Shaping a minibinder for ribosomal protein bL25

The target is bL25, a protein of the large ribosomal subunit, from Sedimentisphaeraceae. The site combines a helical patch with neighbouring loops and strands.

Target sequence, possibly a single domain: MTETFSLKAELRETGTKSAVKLRENGRTPAVIYGHKQEPVAVSIETSDLLRAMHSGNRLFDLAFDGKTETLLLKDMQYDHYQREVIHVDLMRVDMDEKASVTVPVVLKGTAVGISEGGMVDVHLDHIDVECPVVSIPEYFEVLIKDLGLNDYITVGDIELPRGASLITDPESVVVNCHEVTVAPEPEEGEELEEESAEPEVITEKKPEDEEEQQ

Our starting binder has 92 residues and two helices: DNEEFRELAEETRRRIEELQQDIRNYEAMARQVEAQLRALERSRHGHHGHGRKRARRLRRSDRFYERIIQVLERQLRYNQRMLRLLLNELER

A model of the two together, with the target as the first chain:
């Protein structure tokens, strides 16, 4: 069960001078907008905002003015030196509006099976999901550092965002690490080399460099 | 709390180091794939059925690695900024 990150906010006055004072007192100005409602100017404690940003979540339950709303962290503005966040845009969301989307897969880490003589093979590079429109991920991260020889990761092993469901078969393999066939029968796995070795080919002469003629 | 933020900054530094290493690893794999492609295309075997199937697989891998590198570079920039934000907050 995935929990939404919770934040507290206070109503604020707008304007450059007020915003500067807020930032000096450890608060970050924000605006709440969307759903054809009037925008609401709020402030968030800067330390709370940084914890939320560090968490990687883009959906937050914001408590303000005696109520709580689920909001999407839509955009952040930084100062010239990128040392602080000077303003945040929070968008009202409807988790009930869903879409079917195809989302790319990104592998992270290095499979331990590679150091054991294996080779990583990618079978799927996109996954189909039904996902709330506001939480569609840019990509799914697949952590492969624990992927050893003859291990695999399936679509069902991928962590889905809140409210999403798989369309792609959960038992489909995304990536595996297979053992490279070296000792027993490497040549049977590489028909190409048999072909190159036989014709006259590479043996000495007679035919040797006929390949240049053709 | 300063102790909490120091821990967040340290975690972010570790993320940055891991991302930098992952990027180097994928760049090395992409170079290996491109070298294999060049060798295969120059050889007689690259124009046969098995060679063309292998080349197609290698090109797919190359594109996949490039996409991963782009994603990792965006994550690296995000975490570098995050670290700057956390360190600035600690100085307050």
């Amino acid at each position: 069960m995935t929990e939404t990150f919770s934040l507290k906010a206070e109503l604020r006055e707008t304007g450059t001078k007020s915003a500067v004072k807020l930032r000096e007192n450890g608060r970050t100005p924000a605006v709440i907008y969307g759903h054809k409602q009037e925008p609401v100017a709020v402030s968030i404690e800067t330390s709370d905002l940084l914890r939320a940003m560090h968490s990687g979540n883009r959906l937050f339950d914001l408590a303000f003015d005696g109520k709580t709303e689920t909001l999407l962290l839509k955009d952040m503005q930084y100062d010239h030196y990128q040392r602080e966040v000077i303003h945040v845009d929070l968008m009202r969301v409807d988790m009930d509006e869903k879409a079917s989307v195809t989302v790319p897969v990104v592998l992270k880490g290095t499979a331990v099976g590679i150091s054991e003589g294996g080779m990583v093979d990618v079978h799927l590079d996109h996954i189909d999901v039904e996902c709330p429109v506001v939480s569609i991920p840019e990509y799914f991260e697949v952590l492969i550092k624990d992927l050893g020889l003859n291990d695999y990761i399936t679509v069902g092993d991928i962590e889905l965002p809140r409210g999403a469901s798989l369309i792609t078969d959960p038992e489909s393999v995304v990536v595996n690490c297979h053992e490279v066939t070296v000792a027993p029968e490497p040549e049977e796995g590489e028909e190409l080399e048999e072909e190159s070795a036989e014709p006259e080919v590479i043996t000495e002469k007679k035919p040797e460099d006929e390949e240049e003629q053709q | 709390d300063n102790e909490e933020f120091r821990e967040l900054a340290e975690e972010t530094r570790r993320r940055i180091e891991e991302l930098q290493q992952d990027i180097r690893n994928y760049e090395a794999m992409a170079r290996q794939v491109e070298a294999q492609l060049r060798a295969l295309e120059r050889s007689r075997h690259g124009h046969h059925g098995h060679g063309r199937k292998r080349a197609r697989r290698l090109r797919r891998s190359d594109r996949f690695y490039e996409r991963i590198i782009q994603v990792l570079e965006r994550q690296l920039r995000y975490n570098q900024r995050m670290l700057r934000l956390l360190l600035n907050e600690l100085e307050r």

Every structure and outcome here is computed, not measured. Mutations are always in the binder.

Round 1 puts tyrosine in place of Glu89, which rests against target Leu50 late in the second helix. Is the variant predicted to bind less or more avidly than the start?

Result: More avidly, and we keep it. The binder shifts, and Tyr89 meets target Thr46 and Leu50. A ring probably suits the nonpolar leucine better than a charge does.

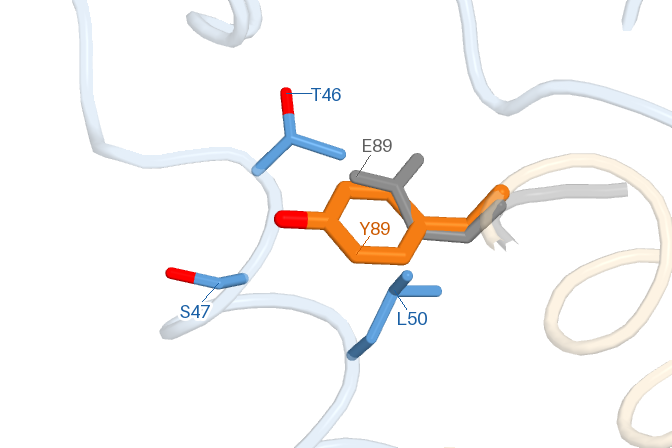
Tyrosine (orange) in place of Glu89 (gray), with target Thr46, Ser47 and Leu50 (blue). The close-ups each come from a single predicted structure, whose polar contacts are dashed; the description keeps to bonds found in a majority of the models.

Round 2 puts methionine in place of nearby Glu91, which forms a salt bridge with target Arg83. What does this do to predicted affinity?

Result: Nothing meaningful, so Glu91 stays. The binder shifts and Met91 finds no lasting partner, suggesting the bridge is dispensable.

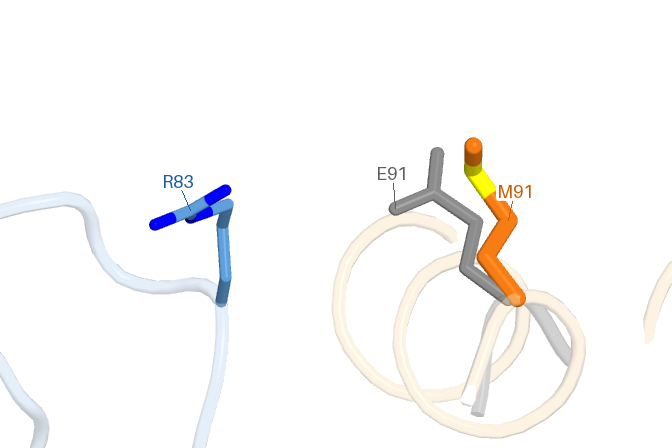
Methionine in place of Glu91, with target Arg83.

Round 3 puts methionine in place of both first-helix Tyr26, which grazes target Leu107, and second-helix Leu85, nestled among target Leu50, Tyr78, Arg83, Glu84 and Val85. Is that a gain, a loss or neutral for modelled binding?

Result: A gain, and both carry forward. Met26 settles against target Leu107, while Met85 adds target Met53 to leucine's contacts. The binder shifts, bringing its Asn25 to target Thr110 and its Met29 to target Ile114 and Ile144. Flexible nonpolar chains may fit better, though neither mutation can claim sole credit.

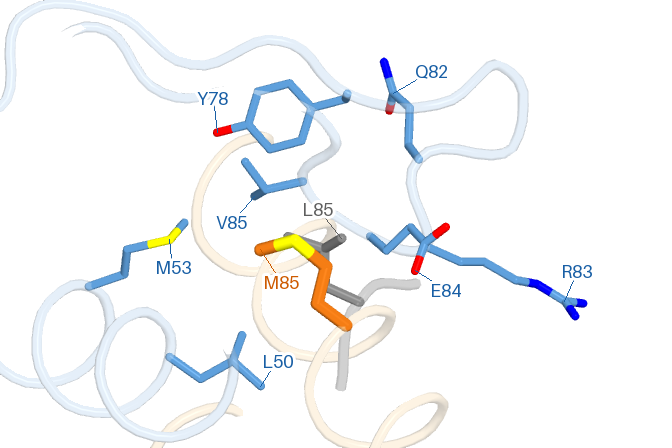
Methionine in place of Leu85, with target Leu50, Met53, Tyr78 and Gln82 through Val85.

Round 4 puts tyrosine in place of first-helix Val33, which touches target Met119, and phenylalanine in place of second-helix Asn88, hydrogen-bonded to target Arg83's backbone. Should we expect it to bind less or more avidly than the best design so far?

Result: Less avidly, so both are dropped. Tyr33 bonds to target Val120's backbone, and Phe88 lies against target Arg83 and Glu84 without asparagine's bond. The binder shifts, and its Gln32 and Ser61 lose hydrogen bonds to the target backbone at Gly118 and Val122. Added bulk may be responsible.

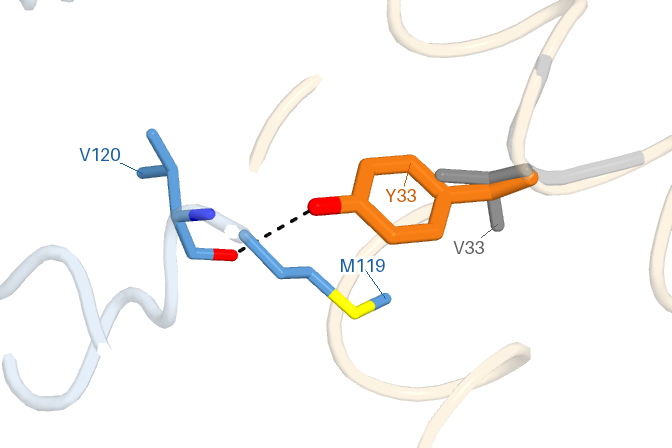
Tyrosine in place of Val33, with target Met119 and Val120, the old binder overlaid on the new pose.

Round 5 puts tyrosine in place of His48, a loop residue brushing target Glu188. What happens to computed affinity?

Result: It holds steady, and His48 stays. Tyr48 makes no stable contact, so this position probably contributes little.

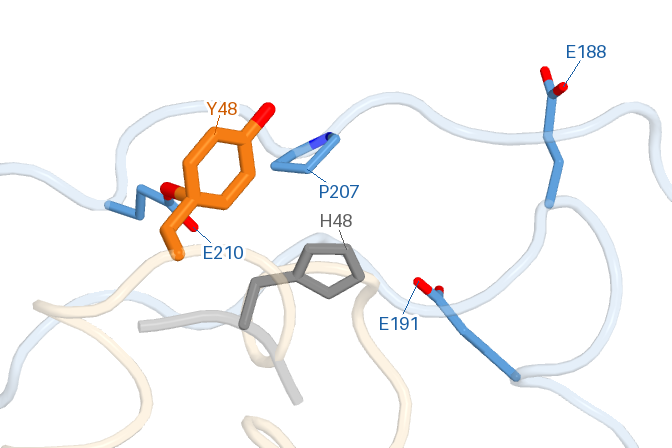
Tyrosine in place of His48, with target Glu188, Glu191, Pro207 and Glu210.

Round 6 puts histidine in place of second-helix Arg60, which has no regular target partner. Would you predict gain, loss or neutral?

Result: A large predicted loss, so Arg60 stays. His60 hydrogen-bonds to target Asp125, but the binder shifts: Ser61 loses its bond, and Phe64 trades target His123 and Leu124 for Leu107. The new bond may draw the helix out of position.

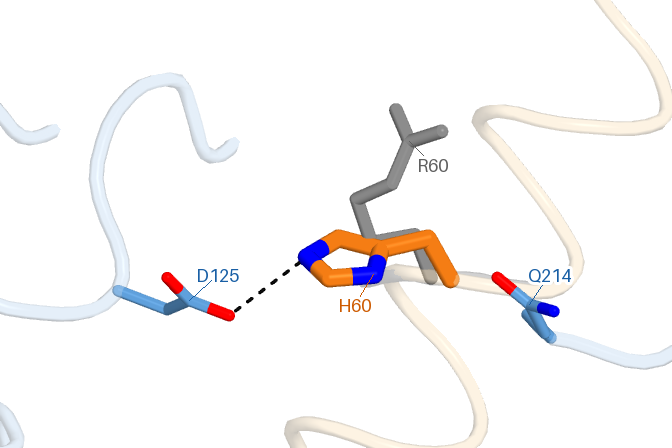
Histidine in place of Arg60, with target Asp125 and Gln214.

Round 7 puts lysine in place of second-helix Leu58, which just reaches target Met119 and Asp121. Is modelled binding less or more avid?

Result: Far less avid, and Leu58 stays. The variant cannot be reliably placed on the target, so contacts offer no explanation. Perhaps leucine supports the binder's own fold.

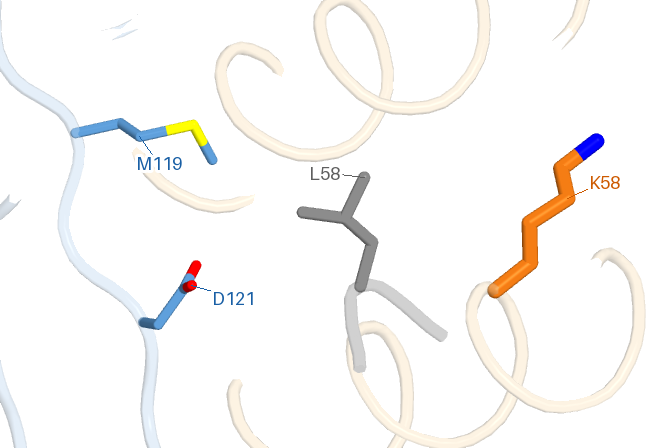
Lysine in place of Leu58, overlaid on the earlier pose, with target Met119 and Asp121.

Round 8 puts tyrosine in place of first-helix Met29, which lies against target Ile114, Val120 and Ile144, and phenylalanine in place of second-helix Tyr78, bonded to target Met53's backbone. How does predicted affinity respond?

Result: It hardly moves, and neither is kept. Tyr29 retains the packing and bonds to the target backbone at Gly109 and Ala111, while Phe78, lacking a hydroxyl, loses its bond. The effects may cancel.

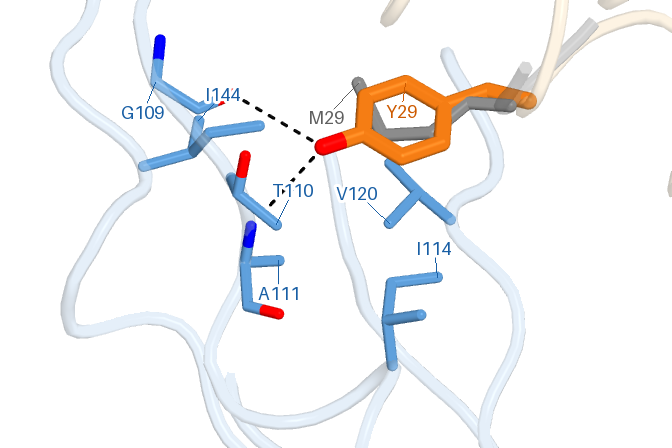
Tyrosine in place of Met29, with target Gly109, Ala111, Ile114, Val120 and Ile144.

Round 9 puts phenylalanine in place of first-helix Leu8, which leans on target His54. Gain, loss or neutral?

Result: Neutral in the prediction, so Leu8 stays. Phe8 also reaches target Arg51, but binder Thr12, Arg15 and Met82 lose contacts with target His54, possibly offsetting that.

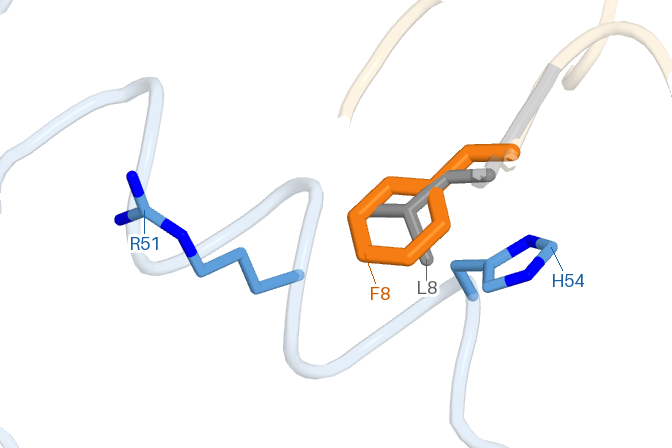
Phenylalanine in place of Leu8, with target Arg51 and His54.

Round 10 alters the second helix, with glutamine in place of Lys53, which lacks a lasting target contact, and methionine in place of Arg67, salt-bridged to target Asp125. Is it expected to bind less or more avidly?

Result: Less avidly, and both are dropped. Gln53 remains unengaged, and Met67 touches target Pro104. The bridge disappears, as do the bonds from binder Gln32 and Ser61. Losing arginine's charge is the likelier cause, though it is not tested alone.

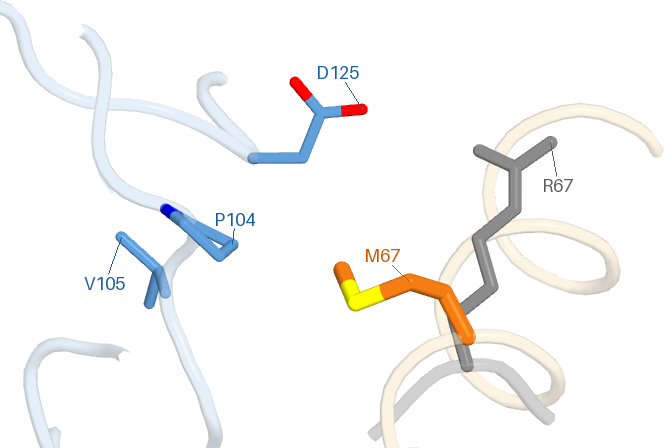
Methionine in place of Arg67, with target Pro104, Val105 and Asp125.

Round 11 puts arginine in place of first-helix Ala39, which skims target Val182. What does that do to modelled affinity?

Result: Nothing meaningful, so Ala39 stays. Arg39 finds no consistent partner and probably faces solvent.

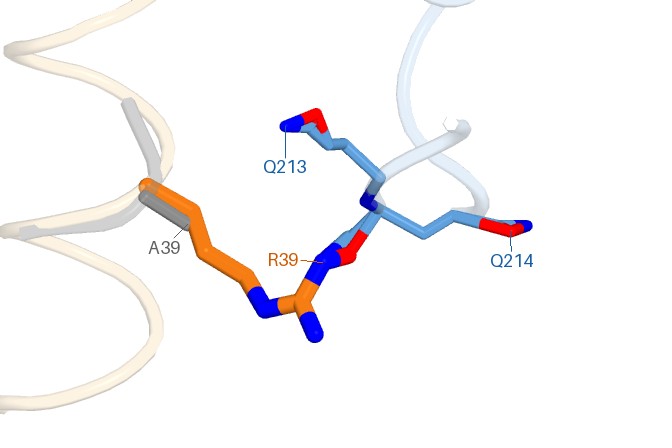
Arginine in place of Ala39, with target Gln213 and Gln214, the old binder overlaid on the new pose.

Round 12 puts arginine in place of first-helix Gln36, which rests on target Met119. Do you call it gain, loss or neutral?

Result: Neutral for predicted binding, and Gln36 stays. Arg36 keeps that contact and bonds to target Thr181's backbone, perhaps too exposed a spot to help.

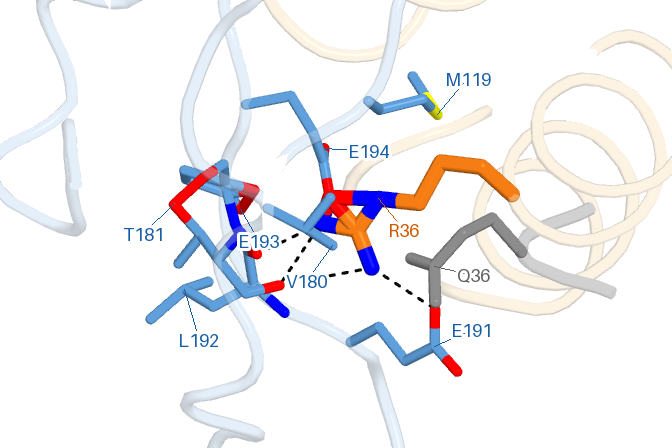
Arginine in place of Gln36, with target Met119, Val180 and Thr181.

Round 13 alters the loop, with histidine in place of Gly46, which has no settled contact, and methionine in place of His48, grazing target Glu188. Is computed binding less or more avid?

Result: About equally avid, and neither is kept. Neither newcomer holds onto the target, again suggesting a peripheral loop.

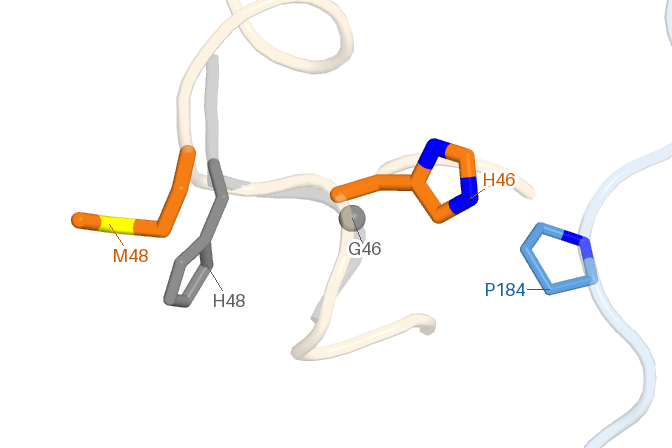
Histidine and methionine in place of Gly46 and His48, with target Pro184, the old binder overlaid on the new pose.

Round 14 puts glutamate in place of both terminal Asp1, which brushes target Arg51, and second-helix Arg84, hydrogen-bonded to target Gln82. Where does predicted affinity go?

Result: It stays level, and neither carries forward. Binder Glu1 behaves like the aspartate, while binder Glu84 forms a salt bridge with target Arg83, plausibly compensating for lost hydrogen bonds.

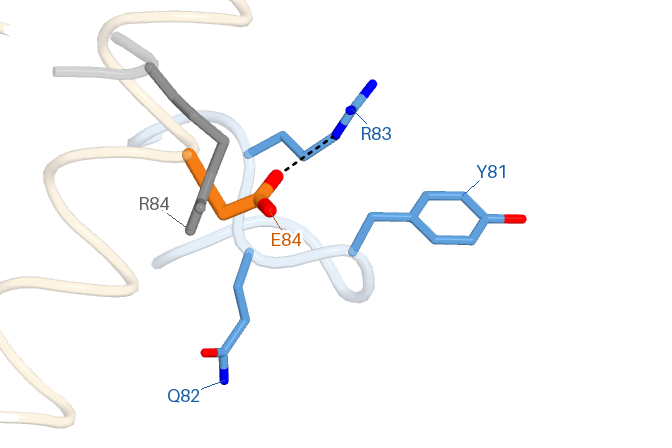
Glutamate in place of Arg84, with target Tyr81, Gln82 and Arg83.

Round 15 puts leucine in place of Phe64, which lies along target Val122 through Asp125, and valine in place of Arg81, which touches target Tyr78 and Gln82. Is this second-helix pair a gain, a loss or neutral?

Result: Neutral as modelled, so both are set aside. Leu64 covers the same stretch, and Val81 meets target Tyr78 and Glu84 without arginine's hydrogen bond. Nonpolar packing may suffice here.

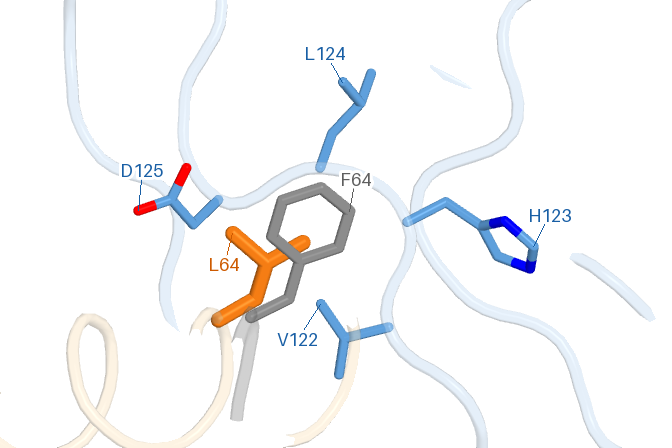
Leucine in place of Phe64, with target Val122 through Asp125.

Round 16 puts phenylalanine in place of second-helix Tyr65, which touches target Val122 and bonds to target Val120's backbone. Is it predicted to bind less or more avidly than the best design so far?

Result: About equally, and Tyr65 stays. Phe65 presses against both valines, which may make up for the missing hydroxyl.

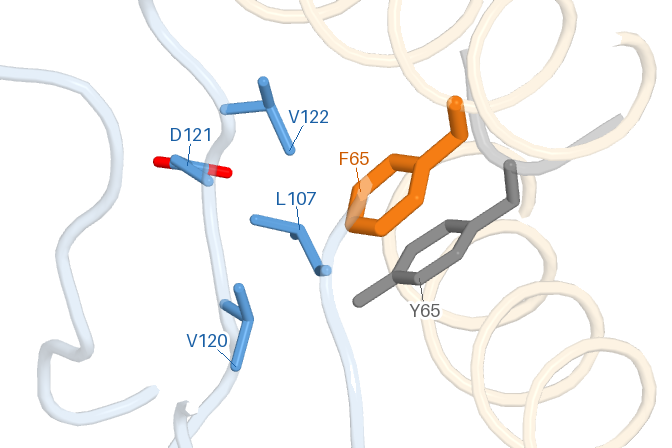
Phenylalanine in place of Tyr65, with target Leu107 and Val120 through Val122.

The best design overall comes from round 3 and carries Met26, Met85 and Tyr89. It is predicted to bind far better than the start, with a confidently modelled interface.

Final sequence: DNEEFRELAEETRRRIEELQQDIRNMEAMARQVEAQLRALERSRHGHHGHGRKRARRLRRSDRFYERIIQVLERQLRYNQRMLRMLLNYLER

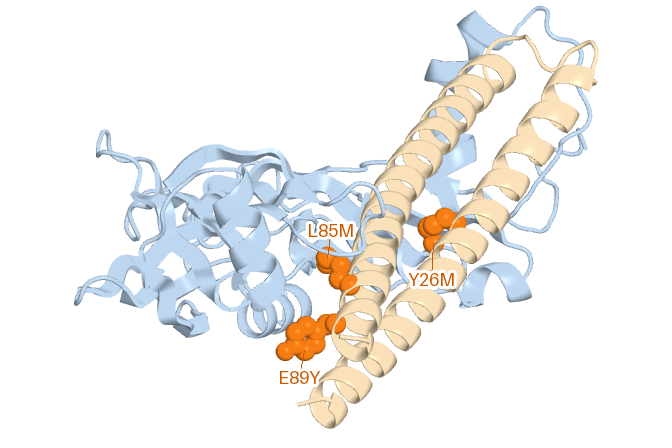
The final complex, with the target pale blue, the binder pale orange and the changed side chains as orange spheres.

So what does this target want? Around its Leu50 and Met53, the predictions favor an aromatic side chain at binder position 89 and methionine at 85, the latter tested together with methionine at 26 against target Leu107. Along the target's strands, they favor nonpolar packing from binder positions 29, 64 and 65, with some freedom of shape, and probably a positive charge at 67 facing target Asp125.

They also favor keeping the binder's polar Ser61 and Gln32 bonded to the target backbone: every weaker variant that can be placed loses the Ser61 bond. They disfavor lysine at binder position 58, histidine at 60, and bulky rings at 33 and 88 together. Loop mutations bring no predicted benefit, and a new hydrogen bond seems worth little if it unsettles the contacts around it.